# Designing a nanobody against a nucleotidyltransferase-like protein

The target is a nucleotidyltransferase-like protein from *Schleiferia thermophila*, or possibly one domain of it.

Target sequence: MIFGISYSIPEVILKLSEINESTALLAGKYHDVQYLCSFFKVKVLYLVGSAARAQHQQGEDFDFLVDFTENNPDERAKLLIALKNQLNSLFNIHIDLYEINDPEVEQPIHHKSEKILIYRK

Starting nanobody, numbered sequentially like the target: QVQLQESGGGLVQPGGSLRLSCAASGSISSLDAVGWYRQVPGKERELVATIFSNGKKLFADSARGRFTISRGNAKNTVYLQMNNLKPEDTAVYYCWSFRYRSSDGETWGQGTQVTVSS

Predicted starting complex, target first:
């Protein structure tokens, strides 16, 4: 949900496809992202940052927030690394992937309500 | 913990083919995913192909249409068939596996060199 607005999957795909070539690539691989999230025990995945605001510039990283169904912190860390590697390879650009509730991460993107829902279990 | 050993790398001319093999010390059926990454010196490893336990396959765009990935259950081995090779495919190729709730999550082989040059 972004800023109190809920997007459907077709709306997410359309919005992303209209920003630039990089976000159009993300939209084109949406099904693969859904599969990876299911495989790596993702509870929810949000796209945040400039892409979520339709302000993404070609060549910038994608920023994601993730929560897993796994409760063990060490196991979540392994899932985070593996998911990041798969997503990074899928898009041919660097991605930043942060856990939603990581107490050590104080990013401006965690304080904004602008998030695009990419996956929910 | 499973151990992975790659073989099949070598020197090949552009347009040629190679088949890489990844033998596992344990049963490959116990692994949740197995695949191949490659690395050019000075760059990060990049995914080439993954085969998941349910048979689904994912390929990097650079590999789609040219490479295939398969399991050889009888030989406890995963194969990467690489066709129409190009100089930009030159790299060290690493076998990779993932197993949920294992000590490391991911496991890597030692790598095998593929060189595509005329």
């Amino acid at each position: 949900m972004i800023f109190g607005i809920s997007y459907s999957i077709p709306e997410v795909i359309l919005k992303l496809s209209e920003i630039n070539e990089s976000t159009a690539l993300l939209a084109g691989k949406y099904h693969d992202v859904q599969y990876l999230c299911s495989f790596f025990k993702v509870k929810v995945l949000y796209l945040v940052g400039s892409a979520a605001r339709a302000q993404h510039q070609q060549g910038e990283d994608f920023d994601f927030l993730v929560d897993f169904t796994e409760n063990n912190p060490d196991e979540r860390a392994k899932l985070l690394i593996a998911l990041k590697n798969q997503l990074n390879s899928l898009f041919n650009i660097h991605i930043d992937l942060y856990e939603i509730n990581d107490p050590e991460v104080e990013q401006p993107i965690h304080h904004k309500s602008e998030k695009i829902l990419i996956y929910r279990k | 913990q499973v151990q992975l050993q790659e073989s099949g790398g070598g020197l090949v001319q552009p347009g040629g083919s190679l088949r890489l093999s990844c033998a596992a010390s344990g049963s490959i059926s116990s692994l949740d995913a197995v695949g191949w990454y490659r690395q050019v010196p000075g760059k990060e490893r990049e995914l080439v192909a993954t085969i998941f336990s349910n048979g689904k396959k994912l390929f990097a765009d650079s590999a789609r249409g040219r490479f295939t990935i398969s399991r050889g259950n009888a030989k406890n081995t995963v194969y990467l068939q690489m066709n129409n090779l190009k100089p930009e495919d030159t790299a060290v190729y690493y076998c990779w596996s993932f197993r949920y709730r294992s000590s490391d999550g991911e496991t890597w082989g030692q790598g095998t060199q593929v060189t595509v040059s005329s």

All structures and binding effects here are computed predictions, not measurements.

## N54D

The binder's N54, in CDR2, hydrogen-bonds to Y35 on a target helix. What happens when N54D swaps its amide for a carboxylate?

The mutation is predicted to stabilize the complex, and it is carried forward. D54 keeps the hydrogen bond and also rests against Y35. A carboxylate is a good acceptor for a tyrosine hydroxyl, which may explain the gain.

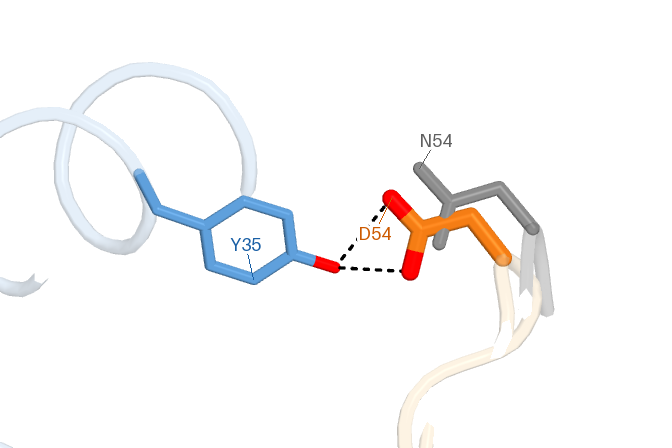
N54D beside the target's Y35, with the old side chain gray, the new one orange and target residues blue. These views use one predicted model apiece and draw its polar contacts as dashes; the discussion ignores those that don't recur across predictions.

## R101S

In CDR3, R101 forms a salt bridge with the target's E70 and lies against its E75. How does the complex respond to R101S?

Predicted stability hardly moves, so R101 stays. Serine loses the salt bridge and only grazes E75. Perhaps water competes well enough for these charges that pairing them adds little.

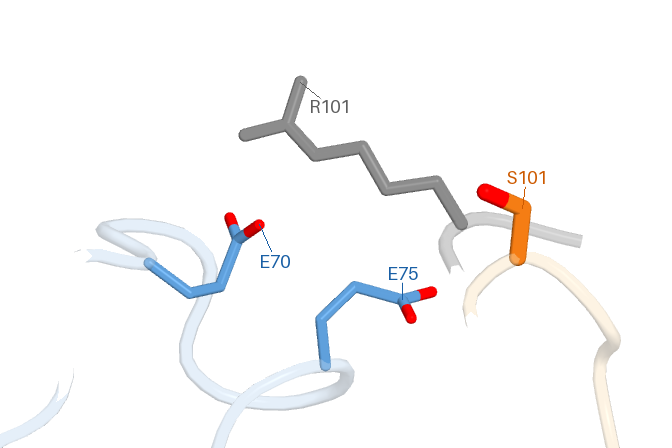
R101S with the target's E70 and E75.

## D54Y and Y100E

D54 bonds to the target's Y35, while Y100 in CDR3 touches the target's K41 and L79 and hydrogen-bonds to its E70. What follows from D54Y and Y100E together?

They are predicted to destabilize the complex greatly. Y54 finds no lasting partner. E100 gains a salt bridge with K41 but leaves L79 and sits near the like charge of E70, while the binder's R101 comes close to the positive K41. Lost packing and repulsion could both contribute, and neither mutation can be blamed alone.

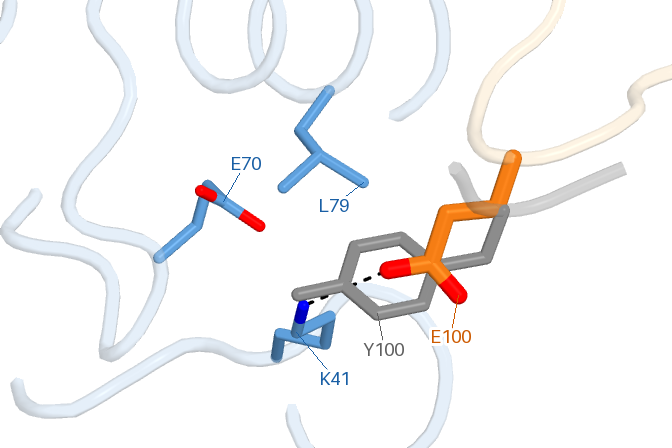
Y100E with the target's K41, E70 and L79.

## D32I and D54M

The binder's D32, in CDR1, leans on the target's F39, and D54 engages the target's Y35. How do two hydrophobic replacements, D32I and D54M, fare beside these rings?

A large destabilization is predicted, and the binder can no longer be placed reliably. Methionine is a poor substitute for a carboxylate as a hydrogen-bond acceptor, but its effect cannot be separated from that of I32.

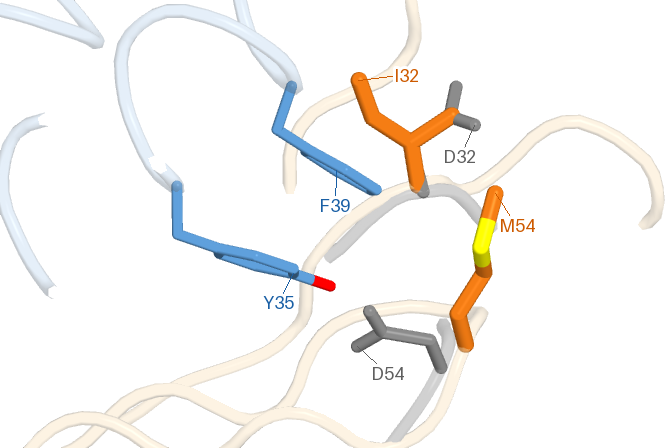
D32I and D54M with the target's Y35 and F39.

## L58A and F59L

L58 in CDR2 sits against the target's D32 and L36, and its neighbor F59 just brushes the target's S89. What do L58A and F59L do?

This variant is predicted to destabilize the complex severely, leaving its position on the target uncertain. Alanine probably cannot fill the space beside L36, though losing F59 might also disturb the nanobody's own structure.

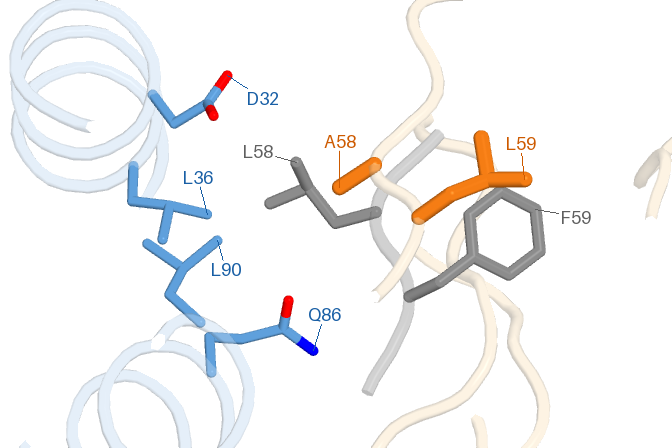
L58A and F59L with the target's D32, L36, Q86 and L90.

## L58I and Y100F

L58 touches the target's D32 and L36, and Y100 meets the target's K41, L79 and E70. What comes of moving a branch with L58I and removing a hydroxyl with Y100F?

The pair is predicted to stabilize the complex, and both mutations join N54D in the best design so far. I58 keeps leucine's contacts. F100 gives up the hydrogen bond to E70 but holds K41 and L79 and adds the target's F39, while the binder's R101 gains a backbone hydrogen bond with the target's E75. The site may suit a wholly nonpolar ring, although the credit belongs to the pair.

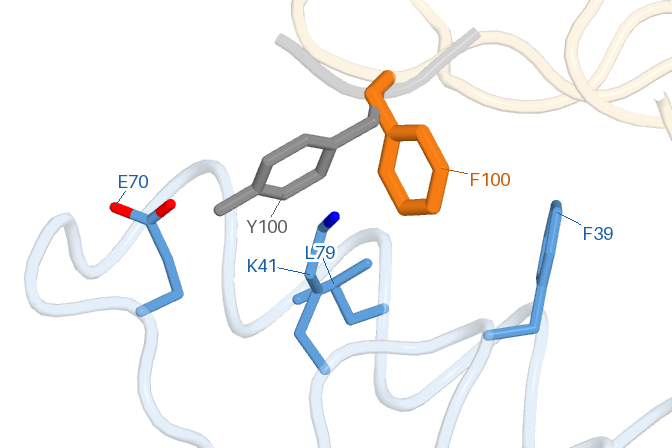
Y100F with the target's F39, K41, E70 and L79.

## I58F and S102M

I58 contacts the target's D32 and L36, and S102 in CDR3 makes a backbone hydrogen bond with the target's K78. What is the effect of enlarging both, with I58F and S102M?

The complex is predicted to be about as stable as before, and neither is kept. F58 additionally reaches the target's Y35 and L90, and M102 retains the backbone bond. Losses elsewhere, including the salt bridge from the binder's D61 to the target's K29, may offset the gains.

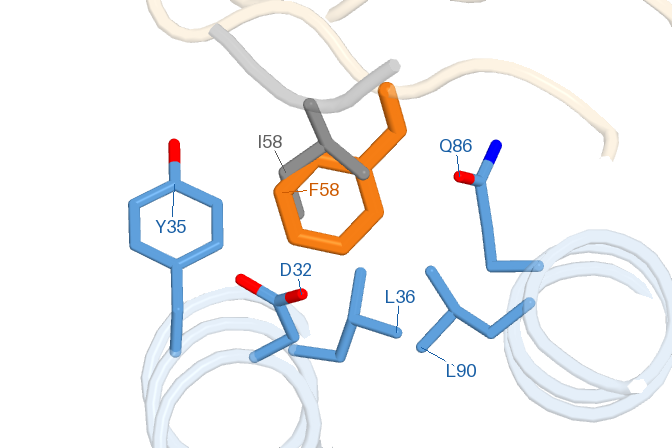
I58F with the target's D32, Y35, L36, Q86 and L90.

## A33K and I58V

A33 in CDR1 lies against the target's F39, and I58 against the target's D32 and L36. Where do A33K and I58V leave the complex?

They are predicted to destabilize it sharply, and no dependable binding arrangement emerges. Lysine may force bulk and charge against F39, or valine may underfill the space by L36, or both.

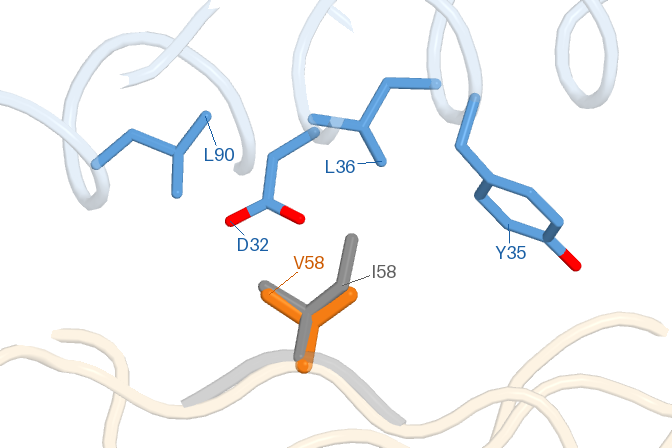
I58V, overlaid on the earlier design's pose, with the target's D32, Y35, L36 and L90.

## F52G and F98Q

F52 in CDR2 covers the target's Y35, L36 and F39, while F98 in CDR3 meets the target's F40, L79 and A82. What happens with F52G and F98Q?

The prediction is a major destabilization, with the binder's placement unresolved. Both rings faced largely hydrophobic helix surfaces, which glycine cannot cover and polar glutamine probably matches poorly. Their separate shares are unknown.

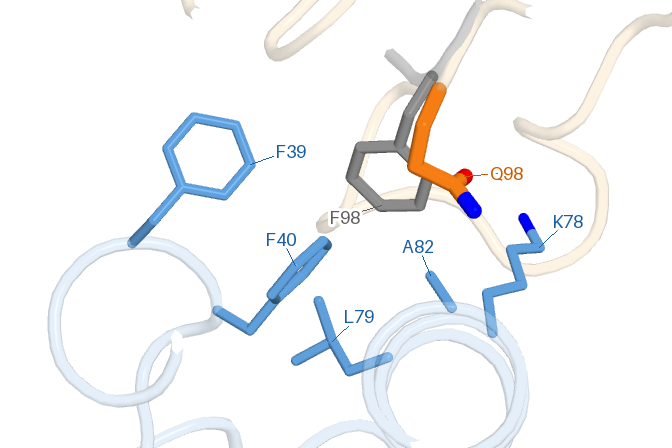
F98Q, overlaid on the earlier design's pose, with the target's F39, F40, K78, L79 and A82.

## F52I and W96L

F52 spans the target's Y35, L36 and F39, whereas W96 in CDR3 only skims the target's Q86. How do the aliphatic replacements F52I and W96L perform?

Together they are predicted to destabilize the complex heavily, and the model settles on no trustworthy pose. Isoleucine may lack the breadth of a ring, and W96 may support the binder's own fold despite its scant target contact.

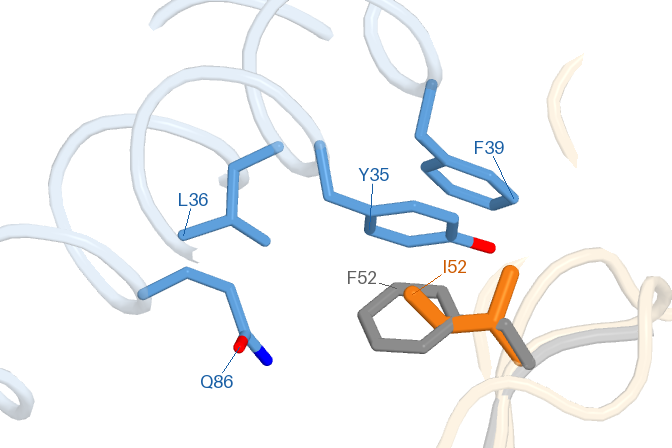
F52I, overlaid on the earlier design's pose, with the target's Y35, L36, F39 and Q86.

## S30D and R101S

S30 in CDR1 has no regular target partner, while R101 engages the target's E70 and E75. What does combining S30D with R101S bring?

Predicted stability is essentially unchanged, and both are set aside. Neither new residue holds on to the target, though the binder's F100 gains a backbone hydrogen bond with the target's K78. Once again, the salt bridge to E70 appears dispensable.

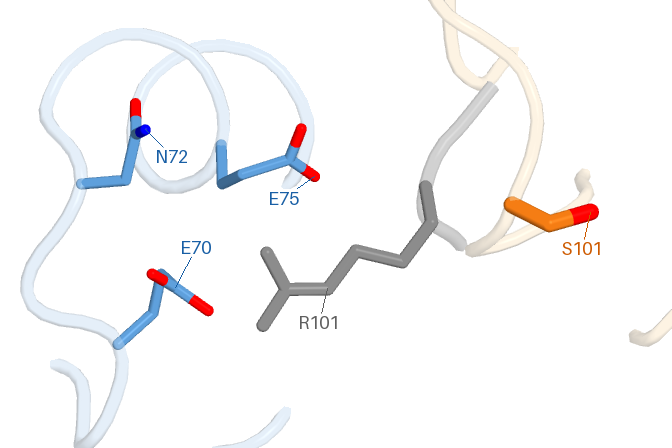
R101S with the target's E70, N72 and E75.

## F98V

F98 sits among the target's F40, L79 and A82. What does the smaller hydrophobic side chain of F98V do here?

It is predicted to destabilize the complex. V98 makes no persistent target contact, and the binder's A33, F100 and E106 each lose a contact too. The ring probably both fills the space between two target helices and steadies its neighbors.

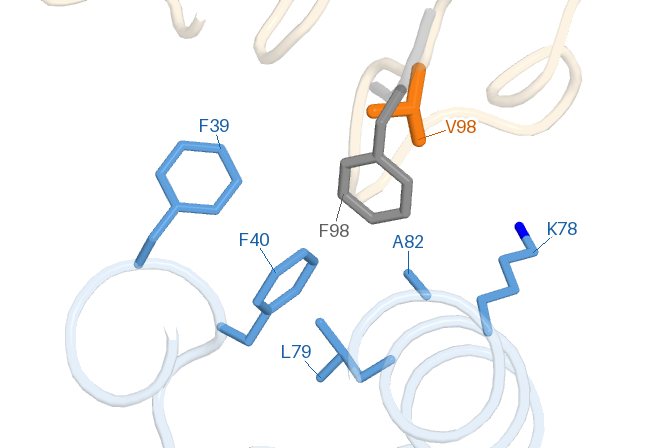
F98V with the target's F39, F40, K78, L79 and A82.

## D54W

D54 touches the target's Y35 and hydrogen-bonds to it. What if D54W offers that tyrosine a large aromatic partner?

This single mutation is predicted to destabilize the complex greatly. The binder shifts, and W54 keeps no stable hold on the target. With tyrosine and methionine also appearing in poor variants, position 54 seems to prefer a compact hydrogen-bond acceptor.

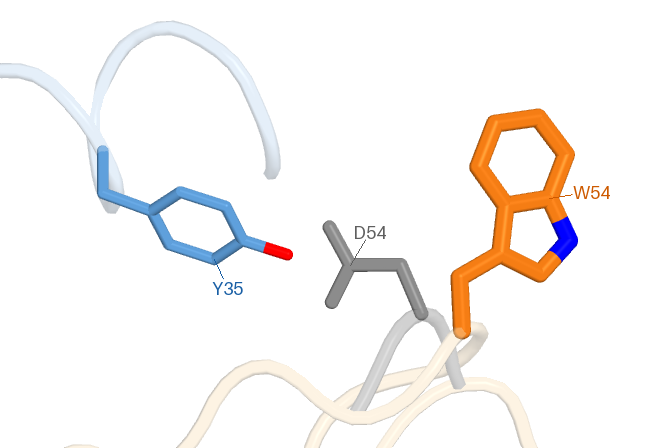
D54W with the target's Y35.

## F52K and I58V

F52 lies across the target's Y35, L36 and F39, and I58 adjoins it at the target's L36 and D32. How does the complex take F52K with I58V?

Strong destabilization is predicted, and the binding geometry becomes uncertain. A charge on this hydrophobic patch is a plausible cost. Valine at 58 has now appeared in two poor variants, but never alone.

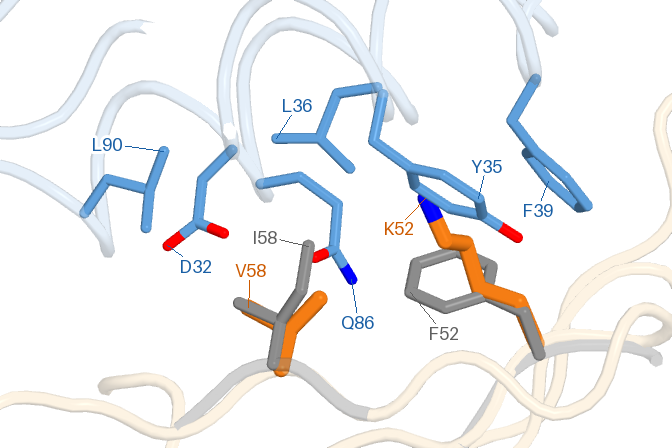
F52K and I58V, overlaid on the earlier design's pose, with the target's D32, Y35, L36, F39, Q86 and L90.

## F52Q

F52 contacts the target's Y35, L36 and F39. What happens when F52Q, neutral and polar, is the only mutation?

It is predicted to destabilize the complex severely, with no convincing placement of the binder. Changing this one residue is enough, which suggests that broad aromatic packing here anchors the interface.

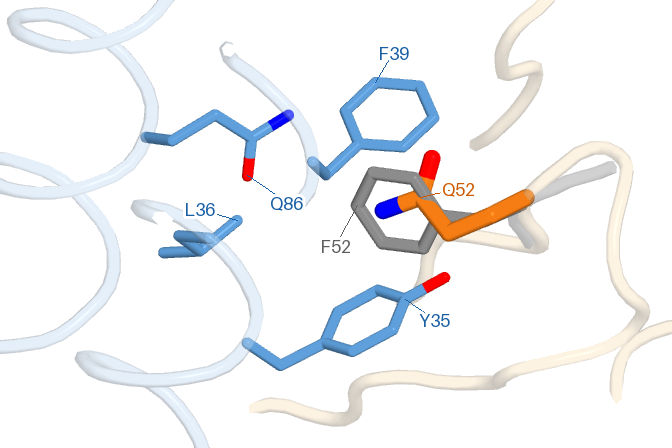
F52Q with the target's Y35, L36, F39 and Q86.

## K56R

In the best design so far, K56 in CDR2 forms a salt bridge with the target's D32 and rests on its Y35. What difference does K56R make?

Almost none is predicted, so lysine remains. R56 keeps the Y35 contact without the salt bridge, suggesting that this charge pair contributes little.

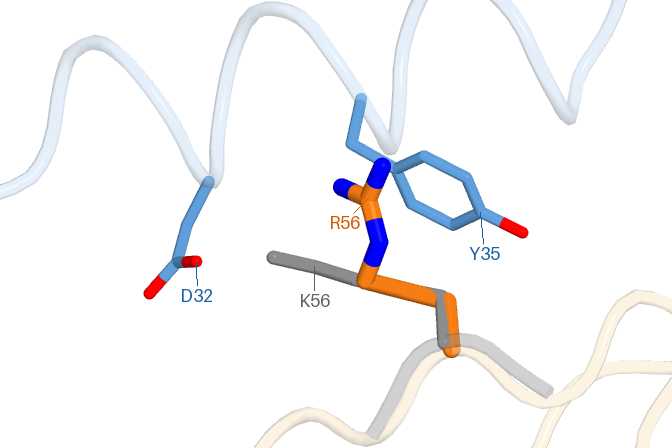
K56R with the target's D32 and Y35.

## D32L and F98L

The binder's D32 touches the target's F39, and F98 touches the target's F40, L79 and A82. How does leucine serve at both, in D32L and F98L?

The variant is predicted to destabilize the complex. L32 still meets F39, but L98 retains only F40, and the binder's F100 loses the target's F39 and K41. The resemblance to F98V points toward position 98, without ruling out a cost from D32L.

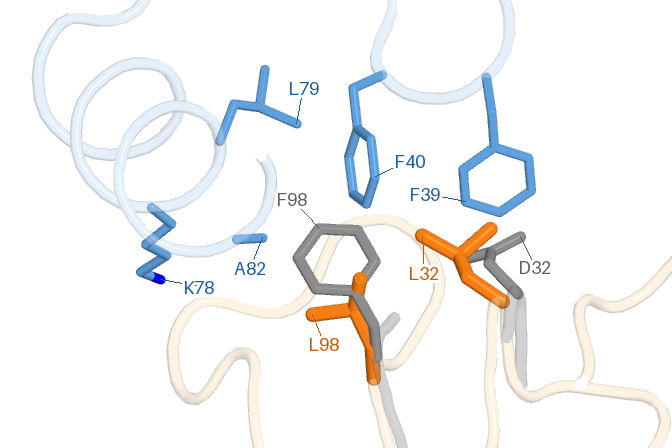
F98L and D32L with the target's F39, F40, K78, L79 and A82.

## K56Y and E106S

K56 pairs with the target's D32 and lies on its Y35, while E106 in CDR3 touches the target's A82 and hydrogen-bonds to its N85. What results from K56Y and E106S?

They are predicted to stabilize the complex, and both are kept. Y56 stays against Y35 and hydrogen-bonds to the target's D32 and to the backbone of its H31. S106 lets go of the target, but the binder's framework Y37 now bonds to N85, and F98 reaches the target's K78. Tyrosine's combination of ring and hydroxyl may drive the gain, though neither mutation is tested alone.

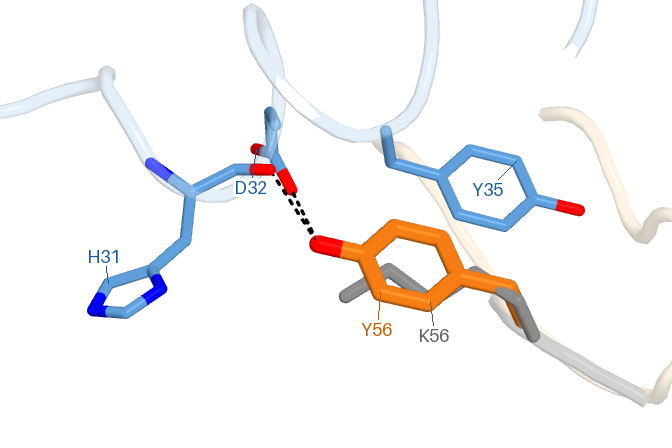
K56Y with the target's H31, D32 and Y35.

## The resulting design

The best design overall carries N54D, K56Y, L58I, Y100F and E106S. Its interface is modelled with confidence, and the complex is predicted to be far more stable than the starting one.

Final sequence: QVQLQESGGGLVQPGGSLRLSCAASGSISSLDAVGWYRQVPGKERELVATIFSDGYKIFADSARGRFTISRGNAKNTVYLQMNNLKPEDTAVYYCWSFRFRSSDGSTWGQGTQVTVSS

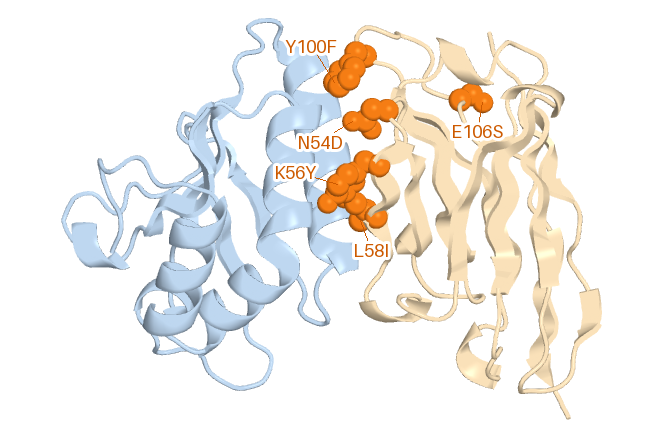
The whole final complex, with the target pale blue, the binder pale orange and side chains that differ from the start as orange spheres.

## What this target wants from a binder

The predictions favor aromatic cover for the target's hydrophobic helix faces, with the binder's F52 over Y35, L36 and F39, and its F98 by F39, F40, K78 and A82. These two rings have the clearest support. They also favor phenylalanine at binder position 100, against the target's F39, K41 and L79, and a hydrophobic residue at least as large as isoleucine at 58, beside the target's L36, though this evidence comes from paired mutations.

Around the target's Y35, the favored binder residues are a compact acceptor at 54, best aspartate, and tyrosine at 56, which also bonds to the target's H31 and D32. The binder's Y37 and T50 add hydrogen bonds to the target's N85 and Q86, but are not varied here. Salt bridges from binder positions 56 and 101 appear optional.

The predictions argue against replacing the rings at binder positions 52 and 98 with smaller or polar side chains, and against bulk at 54. Less certainly, they disfavor shrinking 58, placing lysine at 33, or putting a negative charge at 100 near the target's E70.